Designing a minibinder against a HAD family hydrolase

The starting design is a 76-residue minibinder that lays a strand along a helix of its target, a HAD family hydrolase from Halobacteria. Every structure and outcome here is computed, with no measured affinity behind it.

Target: MTTAVYFDLDGTLCTYAVPFADLFEATVSPYGESTDAAYETYVDRLLEALERCEADPYREAFEAVAAVTRLDAAPETLAREYRERELEATTAPAAATRTVERVAETRPTGILTNGDGRQQRAKVERHGFDESVDEVVVSSDVGAWKPDRRIFDAAMERLPADEYVFVGDDYEADIVGAHDAGFRTVYVTRADDFGGDESAAAADAVVSSVESLLDPDSLPEPVRTPFESSSR

Starting binder: MKPVYLNEKELKELARAHDFDSLLAKSYRGARLSYNPEKKKLELQVKSKSGIKITYARSVSEEKAKEILESAEKLK

Co-folded model of the target and the binder:
Amino acid sequence: MTTAVYFDLDGTLCTYAVPFADLFEATVSPYGESTDAAYETYVDRLLEALERCEADPYREAFEAVAAVTRLDAAPETLAREYRERELEATTAPAAATRTVERVAETRPTGILTNGDGRQQRAKVERHGFDESVDEVVVSSDVGAWKPDRRIFDAAMERLPADEYVFVGDDYEADIVGAHDAGFRTVYVTRADDFGGDESAAAADAVVSSVESLLDPDSLPEPVRTPFESSSR
Amino acid sequence: MKPVYLNEKELKELARAHDFDSLLAKSYRGARLSYNPEKKKLELQVKSKSGIKITYARSVSEEKAKEILESAEKLK
């Protein structure tokens, strides 16, 4: 019996050290005025473009900004510089890297993340996760976002196994979504989480960090075996 | 000032009261409203239906931020 493990990326394996508004301001201010309205325009169009799985969502967002604010740079230049700043602002604790490495040593392992394909793969590569995992599945490449069943089905197709565990920090998108698709679930709780109505009923385990997977005796039976060091 | 957590209905009501037009056009699962005194910005973290976490930020005085946060608390 083979169990595959999929990890969410943002909020689970890495986080951002700099608020998005600050990244926007730093990107725009050399070329013109960085107003609250311009930032709100950027956020609105980026979210729409990401959720529609558009090919270049950052450029689409800066094109929208250019329509409402004069900037002395092309939307493509702004998008490239923003993506670089966003990537540089990501941090991955050594414990997250070590956890993924250890899990990947004994079983099929992947990352399943909502976002732009280019940007999410860059985060995976920046933090070395690509050297450990077997698959990286990004919503924009599939054309479906968590909690949509289709992205979980694509993840299972790309990494065949008898059973699946999903490890994620978003209760609705990761935990309910994976549960409804037939995954066993590890919910990584965060003190600043919101927007879920959570009893955690869809979670087979609740942990405070991915590092808990390195102590499988602390995990309940439905999800313990995949994280035990001894194979059989 | 402590943050205020809003569900979708409360967020829409706050957005109407304080002229956040973009929030009225979209659906979010929830939000966290807070004031960043270092940046002098009112920050509204939202989570989309698909789980994307985005922060809206608006420059406001500390007094205006208190007014908005108190308004948000009353929606609870």

On that strand, binder Ile52, Ile54 and Tyr56 cover a hydrophobic stretch formed by target Val43, Leu47, Leu50 and Trp145. Binder Tyr5, Arg32, Gln45 and Lys47 gather around target Phe194, and several lysines and arginines pair with the target's acidic side chains. Each step mutates the working design, the best so far, and mutations carry forward only where stated.

1. What happens if the binder takes Arg29→Lys and Tyr56→Trp together? Result: Computed binding goes down sharply. Arg29 had formed a salt bridge with target Asp170, while Tyr56 lay against target Glu40, Val43 and Asp44, hydrogen-bonding to the last. The variant cannot be placed reliably on the target, and either mutation could be responsible.

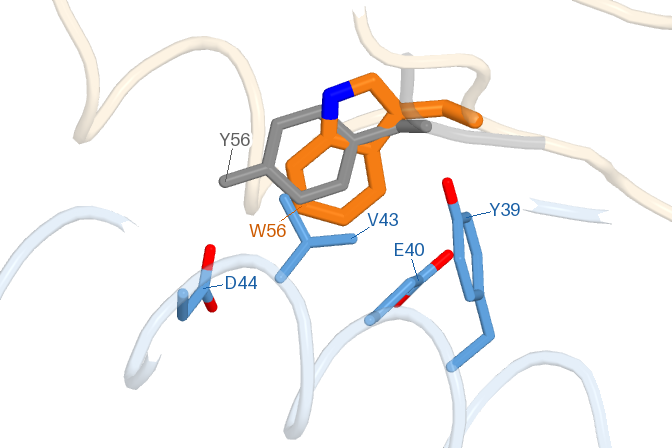
Tyr56→Trp is shown with the old side chain gray, the new one orange, and target Tyr39, Glu40, Val43 and Asp44 blue. These views use one predicted model apiece and draw its polar contacts as dashes; some don't hold up in repeat predictions, and the text doesn't count them.

2. What about reversing a charge on the binder's contact strand, with Arg58→Asp? Result: This is predicted to be severely damaging. The arginine had paired with target Glu40, and no dependable bound arrangement emerges for the variant. An aspartate is probably repelled by this acidic part of the helix.

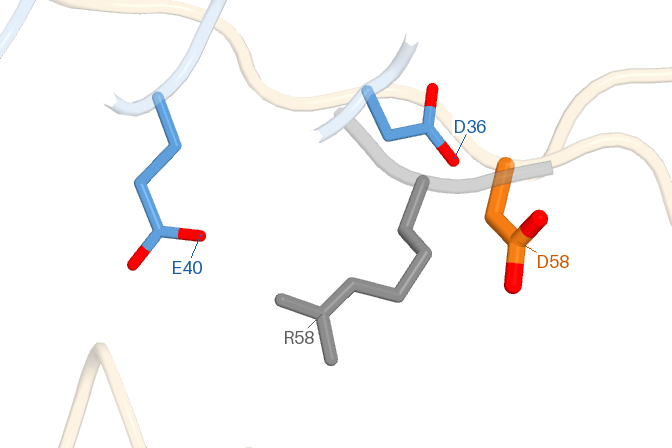
Arg58→Asp appears beside target Asp36 and Glu40.

3. How does a smaller, branched side chain fare on that strand, in Tyr56→Ile? Result: The design is less likely to bind, by the model. Its placement is uncertain, but isoleucine cannot make tyrosine's hydrogen bond to target Asp44 and presumably covers less of the helix.

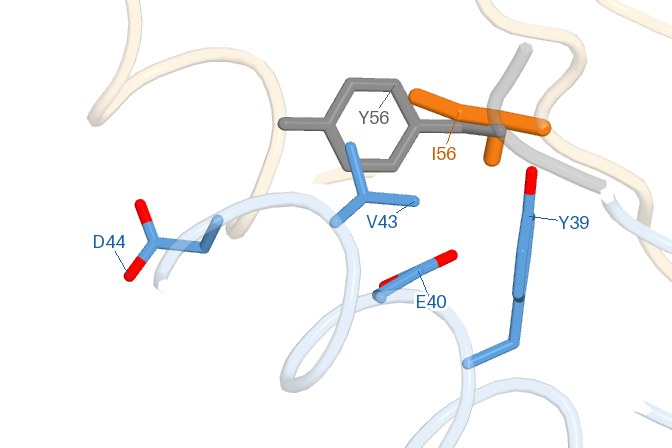
Tyr56→Ile is drawn with target Tyr39, Glu40, Val43 and Asp44.

4. And Arg29→His, on the binder's second strand? Result: Computed binding goes down, with no clear docking position. Arginine had bridged to target Asp170 and rested against Glu172. Histidine, shorter and mostly uncharged, is likely a poorer partner for those acids.

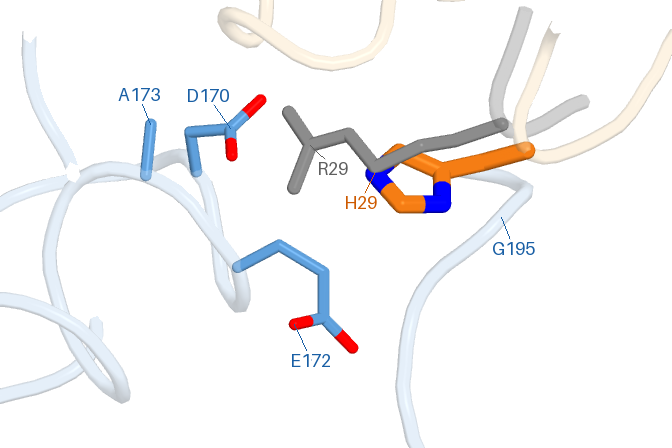
Arg29→His is shown near target Asp170, Glu172 and Ala173.

5. What does Thr55→Asp do in the middle of the contact strand? Result: It is predicted to be advantageous and joins the working design. Threonine offered a backbone hydrogen bond to target Tyr39. Aspartate keeps it, settles against target Pro19 and Phe20, and hydrogen-bonds to the backbone of Phe20 and Ala21. Backbone NH groups at the start of a helix suit a carboxylate, which may explain why an acid fits here on so acidic a target.

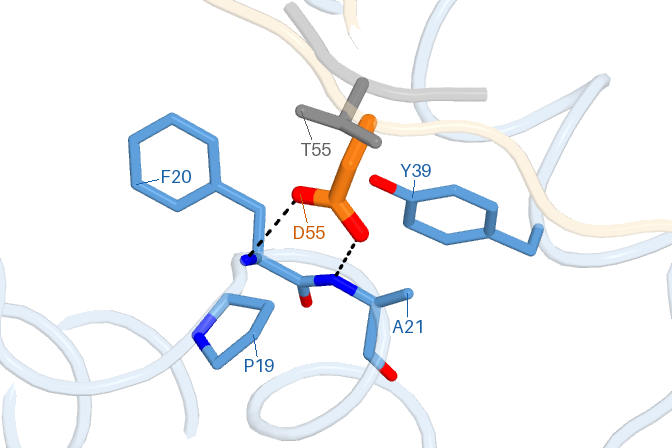
Thr55→Asp appears with target Pro19, Phe20, Ala21 and Tyr39.

6. What follows from pairing Lys26→Arg, in a binder loop, with Ile54→Met? Result: Computed binding goes up, and both are kept. Lysine touched target Asp44 and bonded to its backbone. Arginine retains that bond, adds salt bridges to target Asp44 and Glu51, and leans on Leu47. Methionine meets target Phe20, Val43 and Leu47, just as isoleucine did. The new contacts are at position 26, but neither mutation is tested alone.

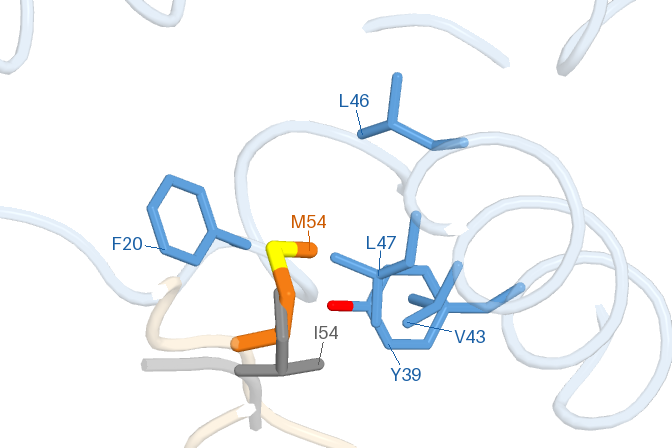
Ile54→Met is drawn among target Phe20, Tyr39, Val43, Leu46 and Leu47.

7. In the same loop, what comes of Tyr28→Ile? Result: By the model, binding becomes less likely. Tyrosine rested on target Leu47, whereas isoleucine finds no lasting contact, and binder Asp55 loses its bond to the target's Ala21 backbone. Hydrogen bonds gained elsewhere, to target Glu51 and Asp44, apparently do not compensate.

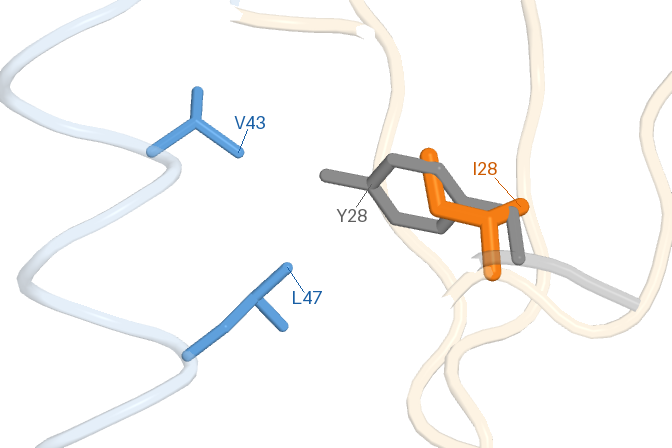
Tyr28→Ile is shown beside target Val43 and Leu47.

8. Back on the contact strand, how does Lys53→His fare? Result: The mutation is predicted to be damaging. Lysine, although near the like charge of target Arg190, bridged to target Asp169 and Asp193. Histidine only grazes target Phe20, so the lost salt bridges seem to outweigh any relief from repulsion.

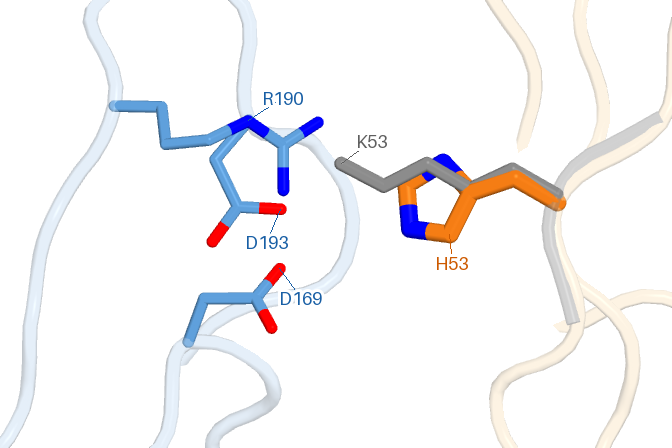
Lys53→His appears with target Asp169, Arg190 and Asp193.

9. What if the binder's third strand takes Val46→Glu? Result: Computed binding goes down steeply, and no trustworthy complex emerges. Valine hardly reached target Phe194, so its contacts do not explain this. A charge here might disturb the binder's own fold.

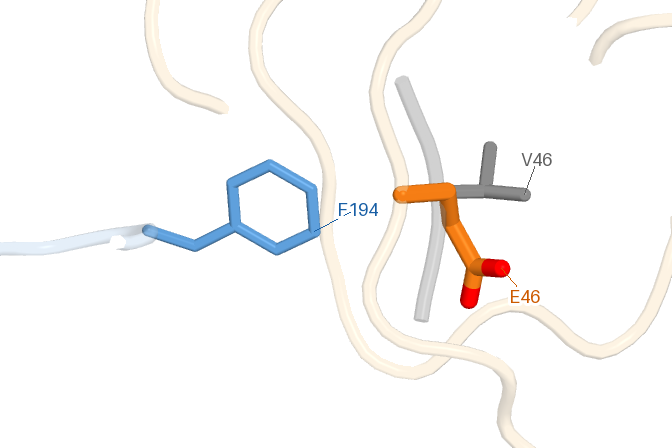
Val46→Glu is overlaid on the earlier design's pose, near target Phe194.

10. What happens when Gly51→Leu adds a side chain at the start of the contact strand? Result: The model makes this design less likely to bind. Glycine only brushed target Asp170, while leucine reaches target Pro147, Glu172 and Ala173, and other contacts form at Glu48 and Glu51. However, binder Arg29 and Lys47 lose their salt bridges to target Asp170 and Asp193, respectively, which may cost more than the added packing returns.

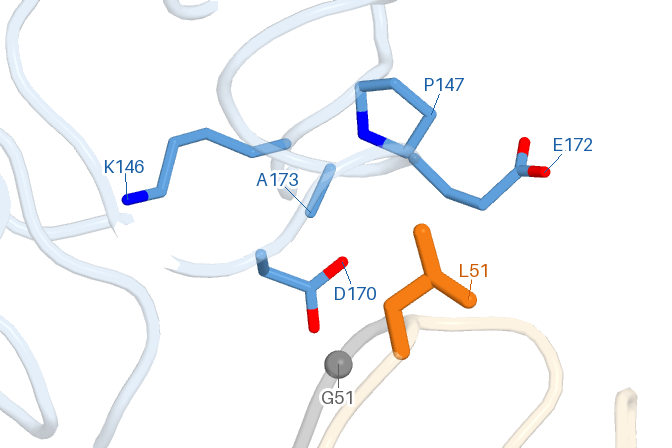
Gly51→Leu is drawn with target Pro147, Asp170, Glu172 and Ala173.

11. How about a less polar side chain on the third strand, through Gln45→Met? Result: It is predicted to be tolerated, with little change, and is not kept. Both side chains lie against target Phe194, so methionine seems to add little. Elsewhere, binder Ser59 loses a backbone hydrogen bond to target Asp36.

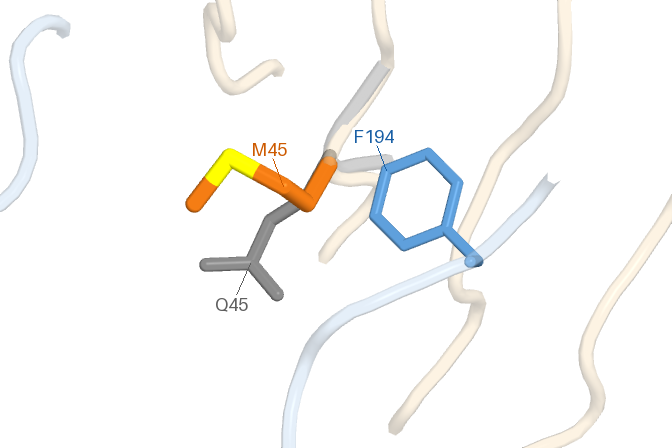
Gln45→Met is shown next to target Phe194.

12. Two residues away, what does Glu43→Tyr do? Result: Computed binding goes up greatly, and the mutation enters the working design. Glutamate had no stable contact, but tyrosine lies across target Pro19, Ala21 and Asp22 and hydrogen-bonds to Asp22. The salt bridge to that acid passes from binder Lys39 to Lys41, while at target Asp44 binder Tyr56 gains a hydrogen bond and Arg26 loses its bonds. Covering unused surface and removing a negative charge near Asp22 plausibly both help.

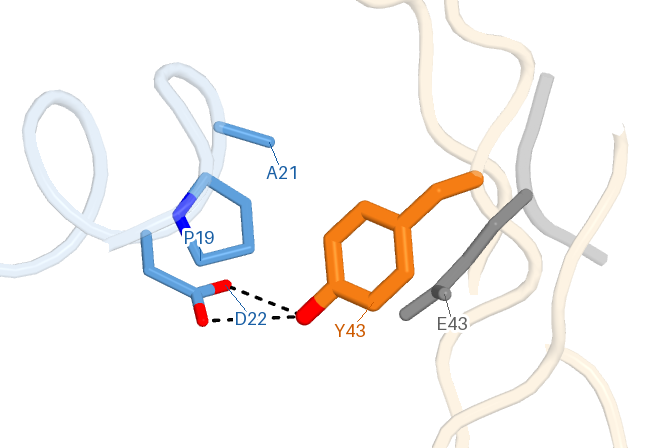
Glu43→Tyr appears beside target Pro19, Ala21 and Asp22.

13. What follows from Ala57→Leu on the contact strand? Result: The design is far less likely to bind, by the model. Alanine sat against target Tyr39. Leucine holds no consistent contact and the binder docks differently, suggesting that the original arrangement has no room for it.

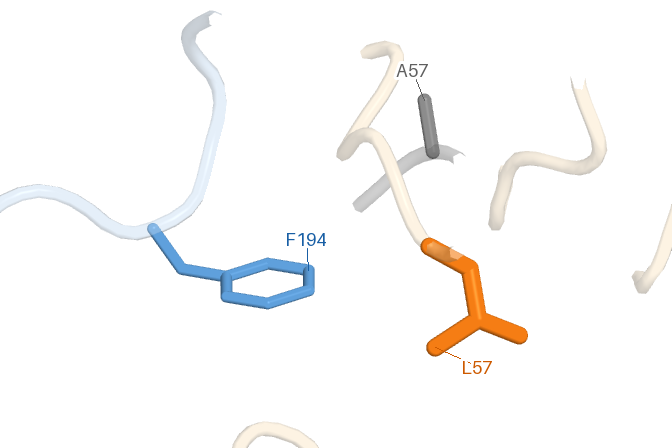
Ala57→Leu is shown with target Phe194, the old binder overlaid on the variant's pose.

14. What do Ser48→Thr and Arg58→Tyr, on neighbouring binder strands, do together? Result: The pair is predicted to be advantageous and is carried forward. In the working design, serine only skimmed target Glu51, and arginine by now scarcely met target Asp36 and Glu40. Threonine rests on target Leu47 and tyrosine hydrogen-bonds to Glu40, though binder Lys41 loses its bridge to target Asp22. Either firmer contact could account for the gain.

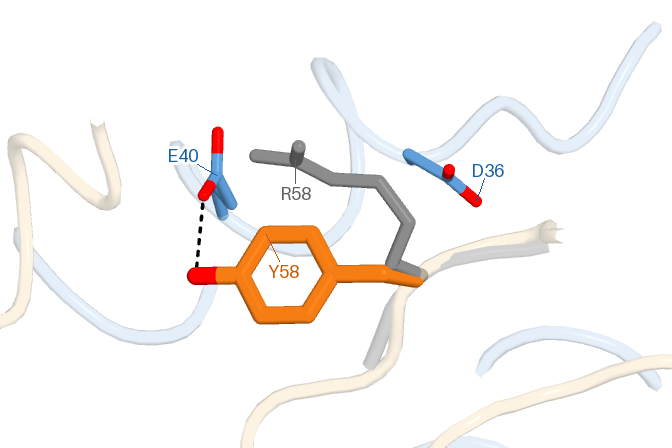
Arg58→Tyr is drawn with target Asp36 and Glu40.

15. And Ser22→Tyr, in a binder helix, combined with Met54→Thr? Result: Computed binding goes far down, leaving the binder without a reliable placement. Serine had hydrogen-bonded to target Asp44, and methionine had covered target Phe20 and Val43. Crowding by tyrosine, lost hydrophobic contact, or both may be responsible.

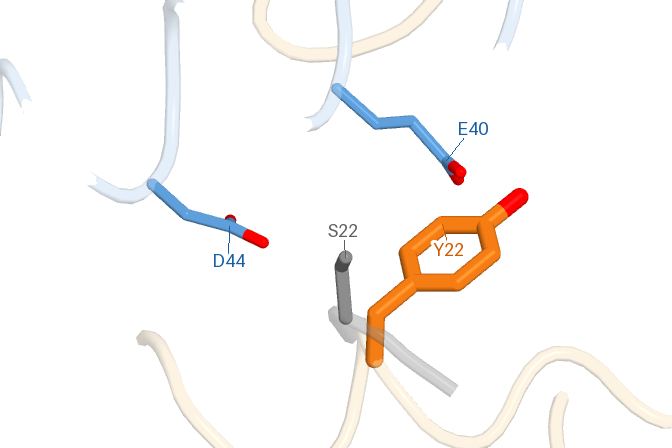
Ser22→Tyr is overlaid on the earlier design's pose, beside target Glu40 and Asp44.

16. What if Arg32→Met and Gln45→Ile put hydrophobic side chains around target Phe194? Result: Computed binding is about unchanged, and neither is kept. Arginine lay against the ring, whereas methionine only brushes it, and position 45 makes slight contact before and after. Binder Lys53 also loses its bridge to target Asp169. Extra hydrophobicity here appears to bring no net benefit.

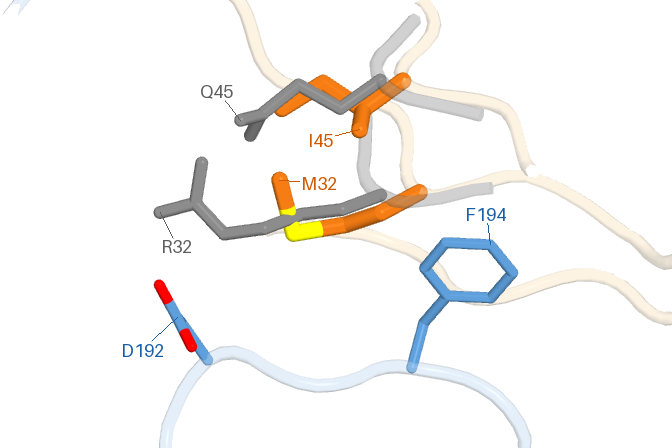
Arg32→Met and Gln45→Ile appear with target Asp192 and Phe194.

The best design overall comes from step 14 and carries Lys26→Arg, Glu43→Tyr, Ser48→Thr, Ile54→Met, Thr55→Asp and Arg58→Tyr. By the model, it is far more likely to bind than the starting design, and its interface is predicted with confidence.

Final binder: MKPVYLNEKELKELARAHDFDSLLARSYRGARLSYNPEKKKLYLQVKTKSGIKMDYAYSVSEEKAKEILESAEKLK

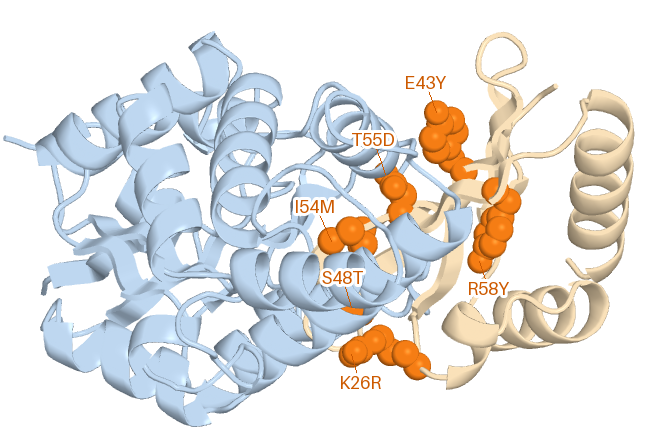
The final complex shows the target in pale blue and the binder in pale orange, with side chains that differ from the start as orange spheres.

What, then, does this target want? The predictions favor a strand running along its helix, with hydrophobic binder residues at 52 and 54, tyrosine at 56, a small residue at 57 and a hydrogen-bond donor at 58 for target Glu40. They favor binder Asp55 and Tyr43 against the target's Pro19 to Asp22 stretch, and binder Tyr28 on target Leu47. Binder Arg26 and Thr48 also meet that leucine, though each arrived as half of a pair. Long, positive side chains at binder 29, 47 and 53 suit target Asp169, Asp170 and Asp193.

The predictions disfavor acids at binder 46 and 58, leucine's bulk at 51 and 57, histidine at 29 and 53, and isoleucine in place of the tyrosines at 28 and 56. More hydrophobic side chains around target Phe194 are tolerated but bring no predicted gain.